# Substitutions in a nanobody against an OmpR/PhoB-type domain

The target is an OmpR/PhoB-type domain-containing protein from Alphaproteobacteria: MLQRTAFFLLGVLLERPTRVYSREQLLDRVWGHDSYVEERTVDVHIRRLRKELNGNDSQNLIRTVRGGGYSLDENT

The starting binder is a 115-residue nanobody: QVQLQESGGGLVQAGGSLRLSCAVSGISSSIGNAYWYRQAPGKQRELVAIILSGGKTLYADSAKGRFTISRDNTKNTVYLQMDNLKPEDTAVYYCNARISGRHYWGQGTQVTVSS

Backbone model:
């Protein structure tokens, strides 16, 4: 189901554009507080989401932030 | 100066249809990606539909097959056609548009679906 995956993840990021969400915060929001899903699973879904959102892979709607987080941010 | 104005909400019986509009004003550039969200009482706001600047659309499972996001770039307006409405679709619907790299929200329009 898309809601436990890339679509839900995008919905979280869009609630507060430019806010940096840690992988732990994204796990909690998308899979729940009691999830045993590894944090790197977030990275897998971010990669999938980038592919779905970009018609030519050149769009960078989702920014990877140093220290292991993600943000919906402006392109430079 | 940039403003998003939703309209088209209201009361409708289950099985009915509504078309929501999100008119964007105060811009000197085109609308990029656009999104529809909804928030039901006591629930978190959830993403319903996306239309990318290139025209690709994506939908939440709850909306797929019943809702259609579209836009008219000549009017700077984003639409959400909602068919076969159910009581669980009752919510305030918000549009969001990415314009010049920034995201803007509208104030929301109420949709109420009676059984």
């Amino acid at each position: 189901m898309l809601q436990r995956t890339a679509f839900f993840l995008l919905g979280v990021l869009l609630e507060r554009p430019t806010r940096v969400y840690s992988r732990e915060q994204l796990l909690d929001r998308v899979w729940g507080h009691d999830s045993y899903v590894e944090e790197r699973t977030v990275d897998v879904h971010i990669r999938r989401l980038r592919k779905e959102l970009n018609g030519n892979d050149s769009q960078n709607l989702i920014r990877t932030v140093r220290g292991g987080g993600y943000s919906l941010d402006e392109n430079t | 100066q940039v403003q998003l104005q939703e309209s088209g909400g209201g009361l409708v019986q289950a099985g009915g249809s509504l078309r929501l509009s999100c008119a964007v004003s105060g811009i000197s550039s085109s609308i990029g990606n656009a999104y529809w969200y909804r928030q039901a009482p006591g629930k978190q706001r959830e993403l319903v539909a996306i239309i990318l600047s290139g025209g690709k659309t994506l939908y939440a499972d709850s909306a797929k097959g019943r809702f259609t996001i579209s836009r008219d770039n000549t009017k700077n307006t984003v639409y959400l056609q909602m068919d076969n409405l159910k009581p669980e679709d009752t919510a305030v619907y918000y549009c969001n548009a990415r314009i010049s790299g920034r995201h803007y929200w509208g104030q929301g329009t109420q949709v109420t679906v009676s059984s």

The site combines hydrophobic target residues, including Phe7, Leu10, Leu14, Leu53 and Leu61, with polar ones such as Glu52, Asp57 and Ser58. Initially, binder Tyr35, Tyr37, Leu47, Ile50 and Ala60 cover the target's helical stretch from Phe7 to Leu14. CDR2 also reaches target Glu52 and Leu53, while CDR3 meets target Pro17, Leu61 and Leu72.

All structures and binding changes here are computed rather than measured. Numbering is sequential along each chain and follows no antibody scheme. Each step modifies the parent sequence, meaning the best binder so far.

## Step 1: Lys56 to Asn, Leu58 to Phe

For predicted binding, Lys56 to Asn with Leu58 to Phe is detrimental. In the parent sequence, CDR2's Lys56 forms a salt bridge and a hydrogen bond with target Glu52, while Leu58 lies against target Phe7 and Glu52. The variant cannot be placed reliably, so lost charge and added bulk are only possible causes.

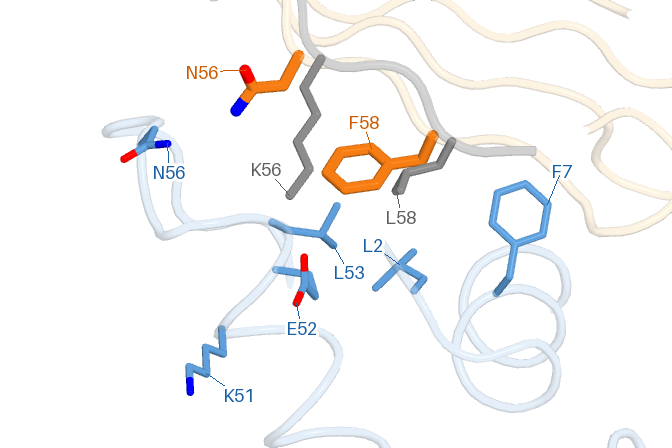
Lys56 to Asn and Leu58 to Phe near target Phe7 and Glu52, with old side chains gray, new ones orange and target residues blue. Here and below, any dashes link polar atoms that lie close in one sampled model; the discussion ignores those that don't recur across predictions.

## Step 2: Leu58 to Gln, Asn96 to Leu

The binder with Leu58 to Gln and Asn96 to Leu is expected to bind more avidly, and both substitutions are carried forward. Gln58 keeps the contact with target Phe7 and adds a hydrogen bond to the target's Leu2 backbone. In CDR3, Leu96 packs against target Leu14, which asparagine only grazed. Either the new bond or the better hydrophobic match could explain the gain.

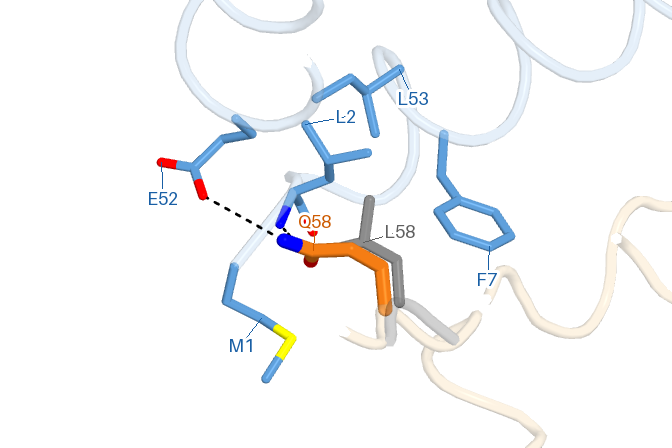
Leu58 to Gln beside target Met1, Leu2 and Phe7.

## Step 3: Lys56 to His, His103 to Gly

The variant with Lys56 to His and His103 to Gly is one to drop, with weaker predicted binding. Lys56 now has no stable partner, whereas CDR3's His103 touches target Leu14, Pro17 and Leu72 and hydrogen-bonds to target Glu74. Removing that ring is the likelier cause, although the variant's placement is uncertain.

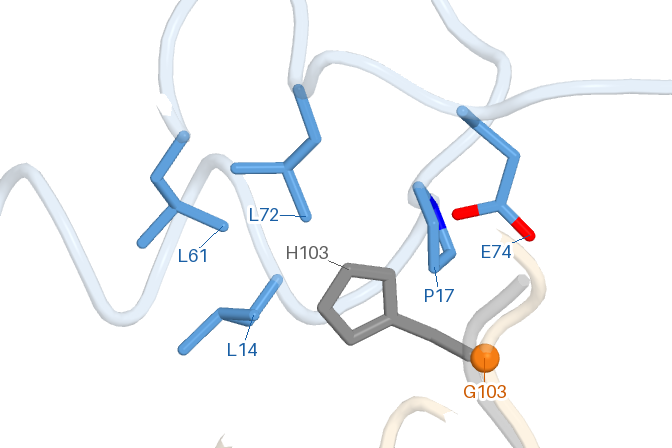
His103 to Gly, overlaid on the parent pose near target Leu14, Pro17 and Leu72.

## Step 4: Lys56 to His, Gly101 to Gln

Modeling suggests that with Lys56 to His and Gly101 to Gln the binder roughly retains its affinity, so the parent sequence stays. Gln101 preserves a backbone hydrogen bond with target Asn75 and adds packing there, without evident benefit. His56 finds no lasting contact, and its apparent tolerance here points further to the loss of His103 in step 3.

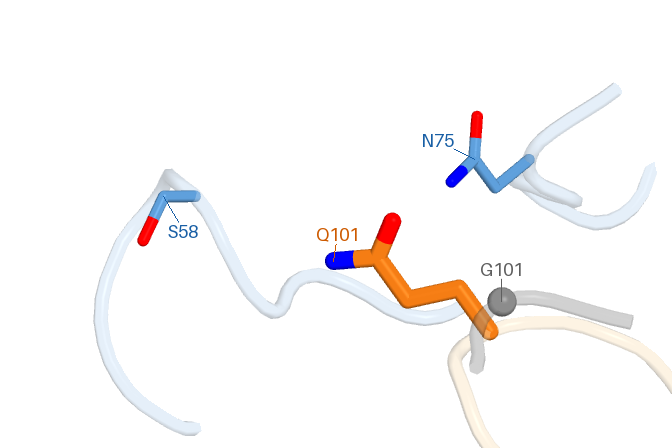
Gly101 to Gln near target Ser58 and Asn75.

## Step 5: Lys56 to Arg, Leu96 to Asn

Lys56 to Arg with Leu96 to Asn is evaluated for predicted binding, and the call is strongly unfavorable. Arginine conserves the charge of an unengaged residue, while asparagine replaces the leucine resting on target Leu14. Lost hydrophobic packing is a reasonable inference, but no dependable pose confirms it.

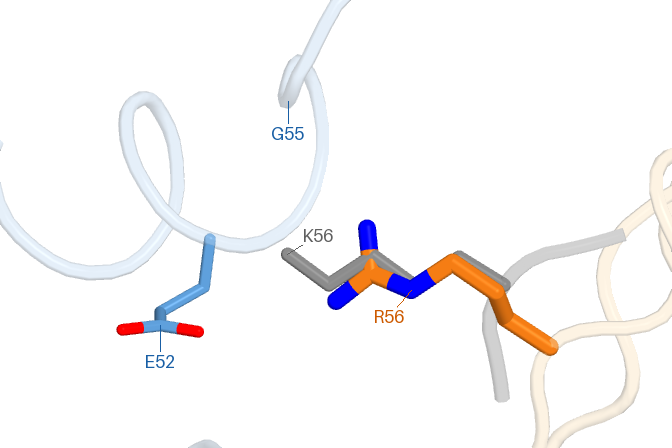
Lys56 to Arg near target Glu52 and Gly55.

## Step 6: Lys56 to Pro, Arg98 to Gln

For predicted binding, Lys56 to Pro with Arg98 to Gln is beneficial, and both enter the parent sequence. Their own contacts explain little: Pro56 brushes target Met1, and Gln98 skims target Leu53 and Asn54, giving up arginine's contacts with target Leu61 and Asp73.

The gain may come from a shift in pose. Binder Asn33 now hydrogen-bonds to the target's Leu53 backbone, and binder Tyr35 moves from target Leu14 to Leu10 and Leu61.

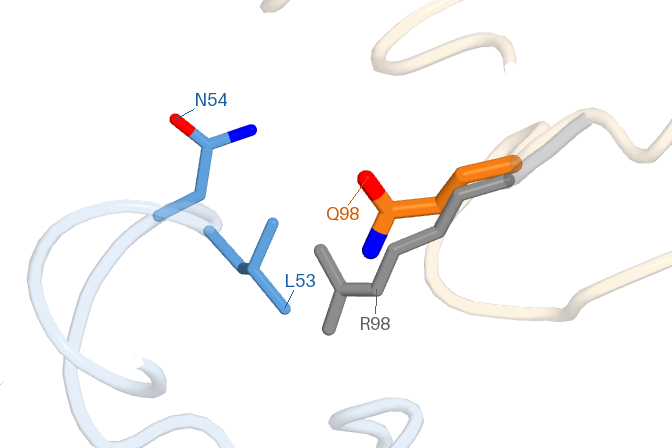
Arg98 to Gln near target Leu53 and Asn54, with the old binder overlaid on the new pose.

## Step 7: Asn33 to Lys, Leu52 to Asp

The binder with Asn33 to Lys and Leu52 to Asp is expected to bind far less avidly. Lys33 still reaches the target backbone, at Glu52, but Asp52 only grazes target Met1. Elsewhere, binder Tyr35 leaves target Leu61, and binder Asp61 loses its salt bridge to target Arg4. The new charges may unsettle the wider interface.

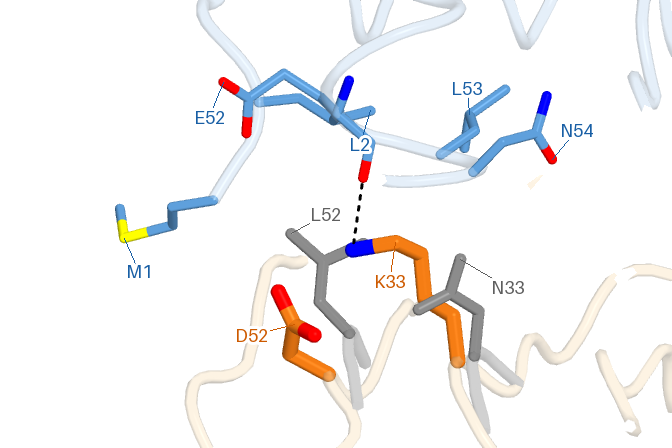
Asn33 to Lys and Leu52 to Asp near target Met1, Glu52 and Leu53.

## Step 8: Asn33 to Met, Ile50 to Asp

The variant with Asn33 to Met and Ile50 to Asp is dropped, as predicted binding is much worse. Methionine lacks Asn33's hydrogen-bonding amide, and aspartate puts a charge where Ile50 meets target Leu2 and Phe7. Burying a carboxylate is generally costly, but without a trustworthy pose either substitution could be responsible.

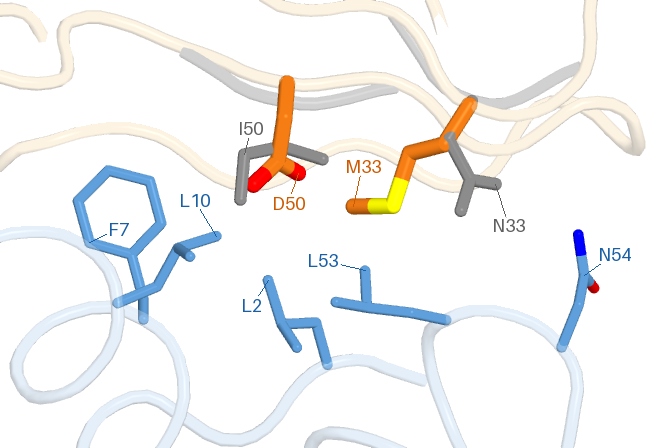
Asn33 to Met and Ile50 to Asp, overlaid on the parent pose near target Leu2, Phe7 and Leu53.

## Step 9: Gly101 to Lys, His103 to Phe

Modeling suggests that with Gly101 to Lys and His103 to Phe the binder loses affinity. Phe103 lies against target Leu14, Pro17, Leu72 and Asp73, while Lys101 makes only glancing contacts. The pose shifts, breaking binder Asn33's hydrogen bond to target Leu53, and the aromatic packing apparently fails to compensate.

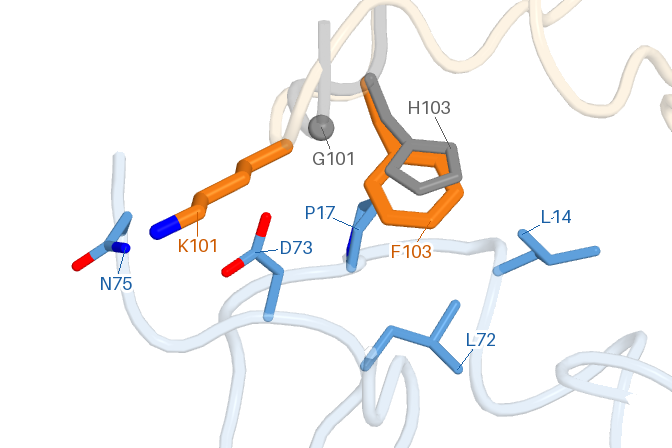
Gly101 to Lys and His103 to Phe near target Leu14, Pro17 and Asp73, with the old binder overlaid on the new pose.

## Step 10: Pro56 to Lys, Tyr59 to Trp

Evaluated for predicted binding, Pro56 to Lys with Tyr59 to Trp is unfavorable. Lys56 gains packing against target Met1, but Trp59 lacks the backbone hydrogen bond that Tyr59 makes to target Arg4, and binder Ile50 leaves target Leu2. Either a more flexible CDR2 or the larger ring might disturb the fit.

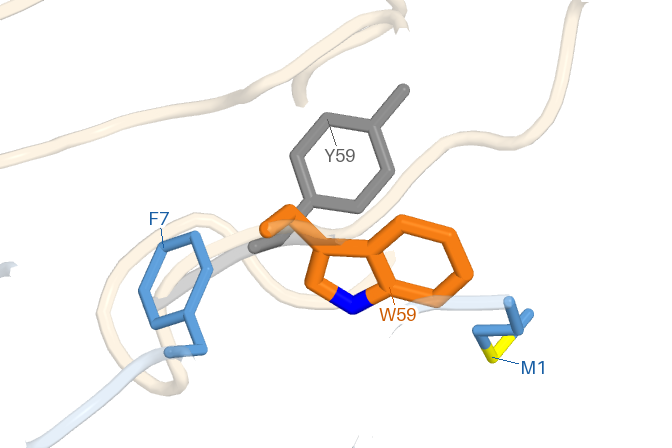
Tyr59 to Trp near target Met1 and Phe7.

## Step 11: Gln98 to Met, Ser100 to Ala

For predicted binding, Gln98 to Met with Ser100 to Ala is about neutral, and neither is kept. Met98 reaches target Asp57 but cannot complement its charge, which may be why the contact adds little. Binder position 100 stays unengaged with either side chain.

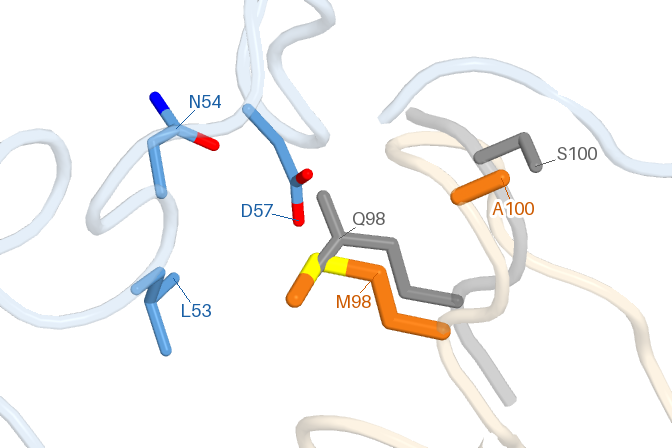
Gln98 to Met and Ser100 to Ala, shown with target Leu53, Asn54 and Asp57.

## Step 12: Ile50 to Asp, Leu96 to Glu

The binder with Ile50 to Asp and Leu96 to Glu is expected to bind far less avidly, and no convincing pose emerges. In the parent sequence, Ile50 contacts target Leu2 and Phe7, and Leu96 brushes target Leu61. Acids probably suit these nonpolar surroundings poorly, consistent with step 8, though Asp50 is tested alone in neither step.

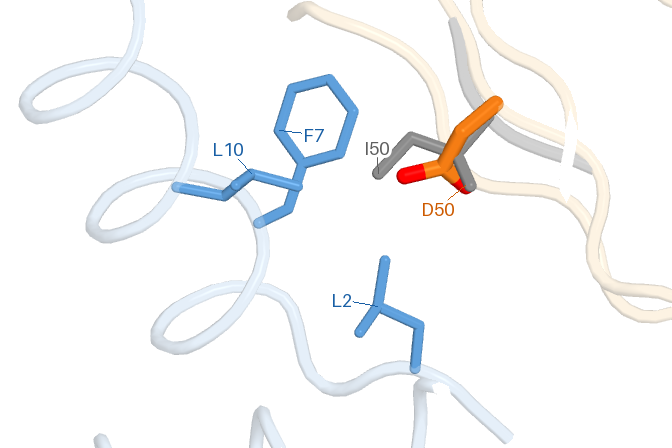
Ile50 to Asp, overlaid on the parent pose near target Leu2, Phe7 and Leu10.

## Step 13: Leu52 to Glu, Gln98 to Arg

The variant with Leu52 to Glu and Gln98 to Arg is a keeper: it is predicted to bind better and becomes the parent sequence. Both positions go from marginal contacts to specific ones. Binder Glu52 packs against target Leu53 and hydrogen-bonds to target Ser58 and the Gly55 backbone. Arg98 forms a salt bridge with target Asp57, bonds to its backbone and touches target Leu61.

As the pose shifts, binder Asn33 switches to target Asp57 and Ser58, and binder Tyr35 returns to target Leu14. Since Arg98 was removed in the favorable step 6, its value seems to depend on its neighbors and the pose.

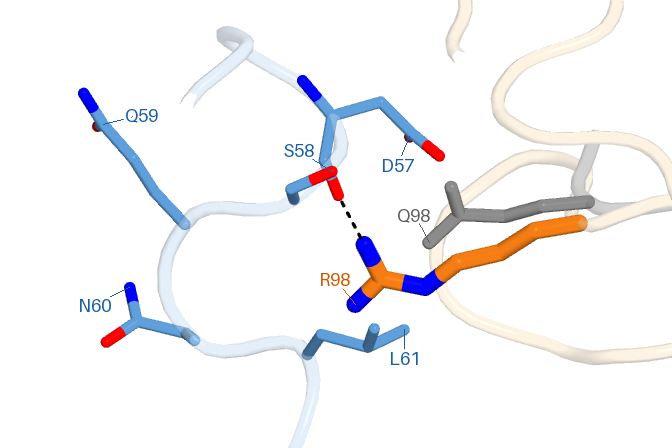
Gln98 to Arg near target Asp57, Ser58 and Leu61, with the old binder overlaid on the new pose.

## Step 14: Gly32 to Glu, Tyr59 to Phe

Modeling suggests that with Gly32 to Glu and Tyr59 to Phe the binder loses much of its affinity. Either ring at position 59 only skims target Phe7. Gly32, however, sits beside target Asp57, where glutamate could be repelled or crowded. Glu32 finds no partner, and the shifted binder loses Asn33's bonds to target Asp57 and Ser58.

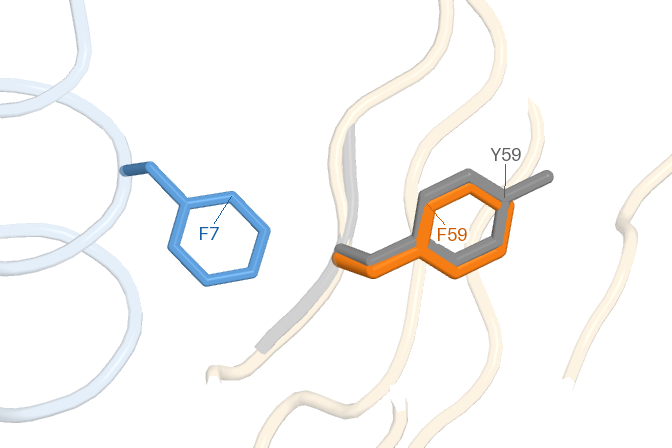
Tyr59 to Phe near target Phe7, with the old binder overlaid on the new pose.

## Step 15: Ile50 to Tyr, Arg98 to Gln

For Ile50 to Tyr with Arg98 to Gln, the call on predicted binding is strongly unfavorable. Tyr50 retains contact with target Phe7 and adds target Leu2, but Gln98 trades the salt bridge for a hydrogen bond to the target's Leu53 backbone. Binder Asn33 again leaves target Asp57 and Ser58. Lost charge, added bulk or both may drive the shift.

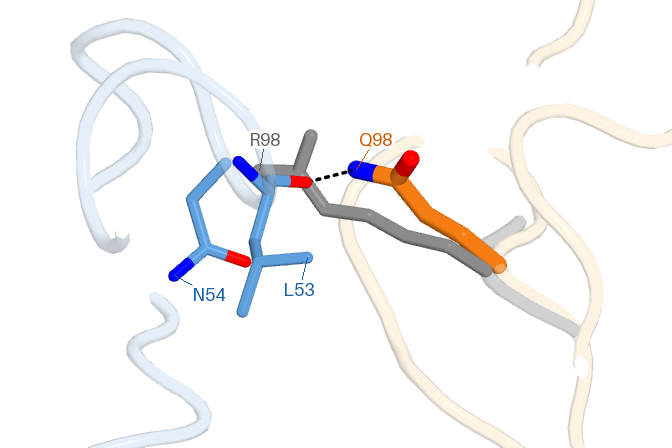
Arg98 to Gln near target Leu53 and Asn54, with the old binder overlaid on the new pose.

## Step 16: Asn33 to Leu, Tyr35 to Leu

For predicted binding, Asn33 to Leu with Tyr35 to Leu is highly detrimental. In CDR1, Leu33 rests on target Leu53 in place of Asn33's hydrogen bonds, while Leu35 leaves target Leu14 and scarcely reaches target Leu10. Binder Tyr37 also loses target Gly11 and Glu15, suggesting that the disruption spreads to the framework contacts.

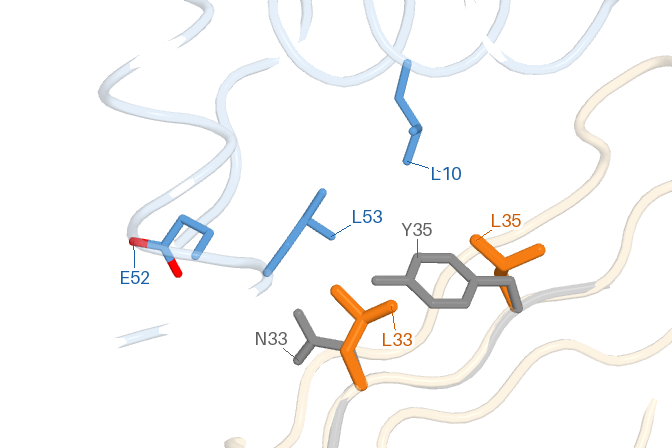
Asn33 to Leu and Tyr35 to Leu near target Leu10 and Leu53, with the old binder overlaid on the new pose.

## Step 17: Ser53 to Gly, Arg98 to Lys

The binder with Ser53 to Gly and Arg98 to Lys is expected to bind far less avidly. Although still positive, Lys98 bonds to the target's Leu53 backbone instead of pairing with target Asp57, and Gly53 loses serine's light touch on that aspartate. The parent pose may need arginine's reach and branched guanidinium group, though glycine could also loosen CDR2.

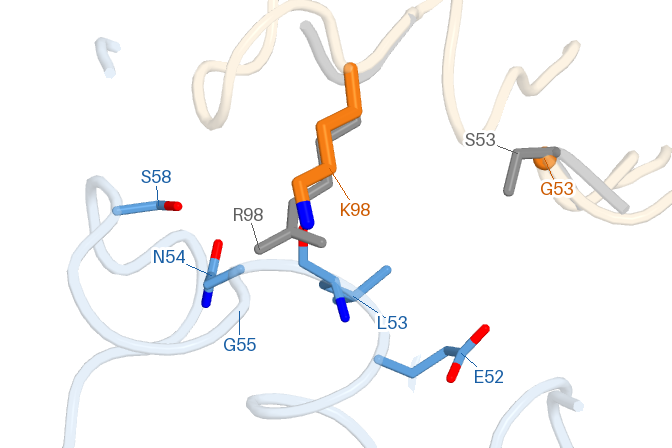
Ser53 to Gly and Arg98 to Lys near target Leu53 and Ser58, with the old binder overlaid on the new pose.

## The final design and what the target favors

The best design comes from step 13: QVQLQESGGGLVQAGGSLRLSCAVSGISSSIGNAYWYRQAPGKQRELVAIIESGGPTQYADSAKGRFTISRDNTKNTVYLQMDNLKPEDTAVYYCLARISGRHYWGQGTQVTVSS

It carries Leu52 to Glu, Lys56 to Pro, Leu58 to Gln and Asn96 to Leu. Its interface is confidently modeled, and it is predicted to bind far better than the starting nanobody.

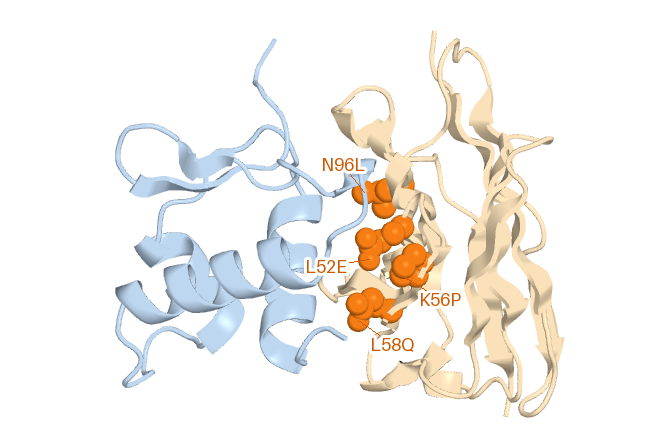
The final complex, with the target pale blue, the binder pale orange and side chains that differ from the start as orange spheres.

The predictions favor hydrophobic and aromatic cover for the target helix: binder Leu47, Ile50 and Ala60 on target Phe7, and binder Tyr35, Tyr37 and Leu96 on target Leu14. At the edges, they favor side chains that both pack and hydrogen-bond, with Gln58 at target Leu2 and His103 at target Pro17, Leu72 and Asp73.

Around target Asp57 and Ser58, they favor a polar network of binder Asn33, Glu52 and Arg98, supplying a small amide, a long acid and a guanidinium group. Binder Pro56 is retained without a clear contact role.

They disfavor acids at binder positions 32, 50 and 96, bulkier replacements for Asn33, loss of the Tyr35 or His103 rings, and replacement of Arg98 once it pairs with target Asp57. Because every substitution comes with a partner, these single-position preferences remain inferences.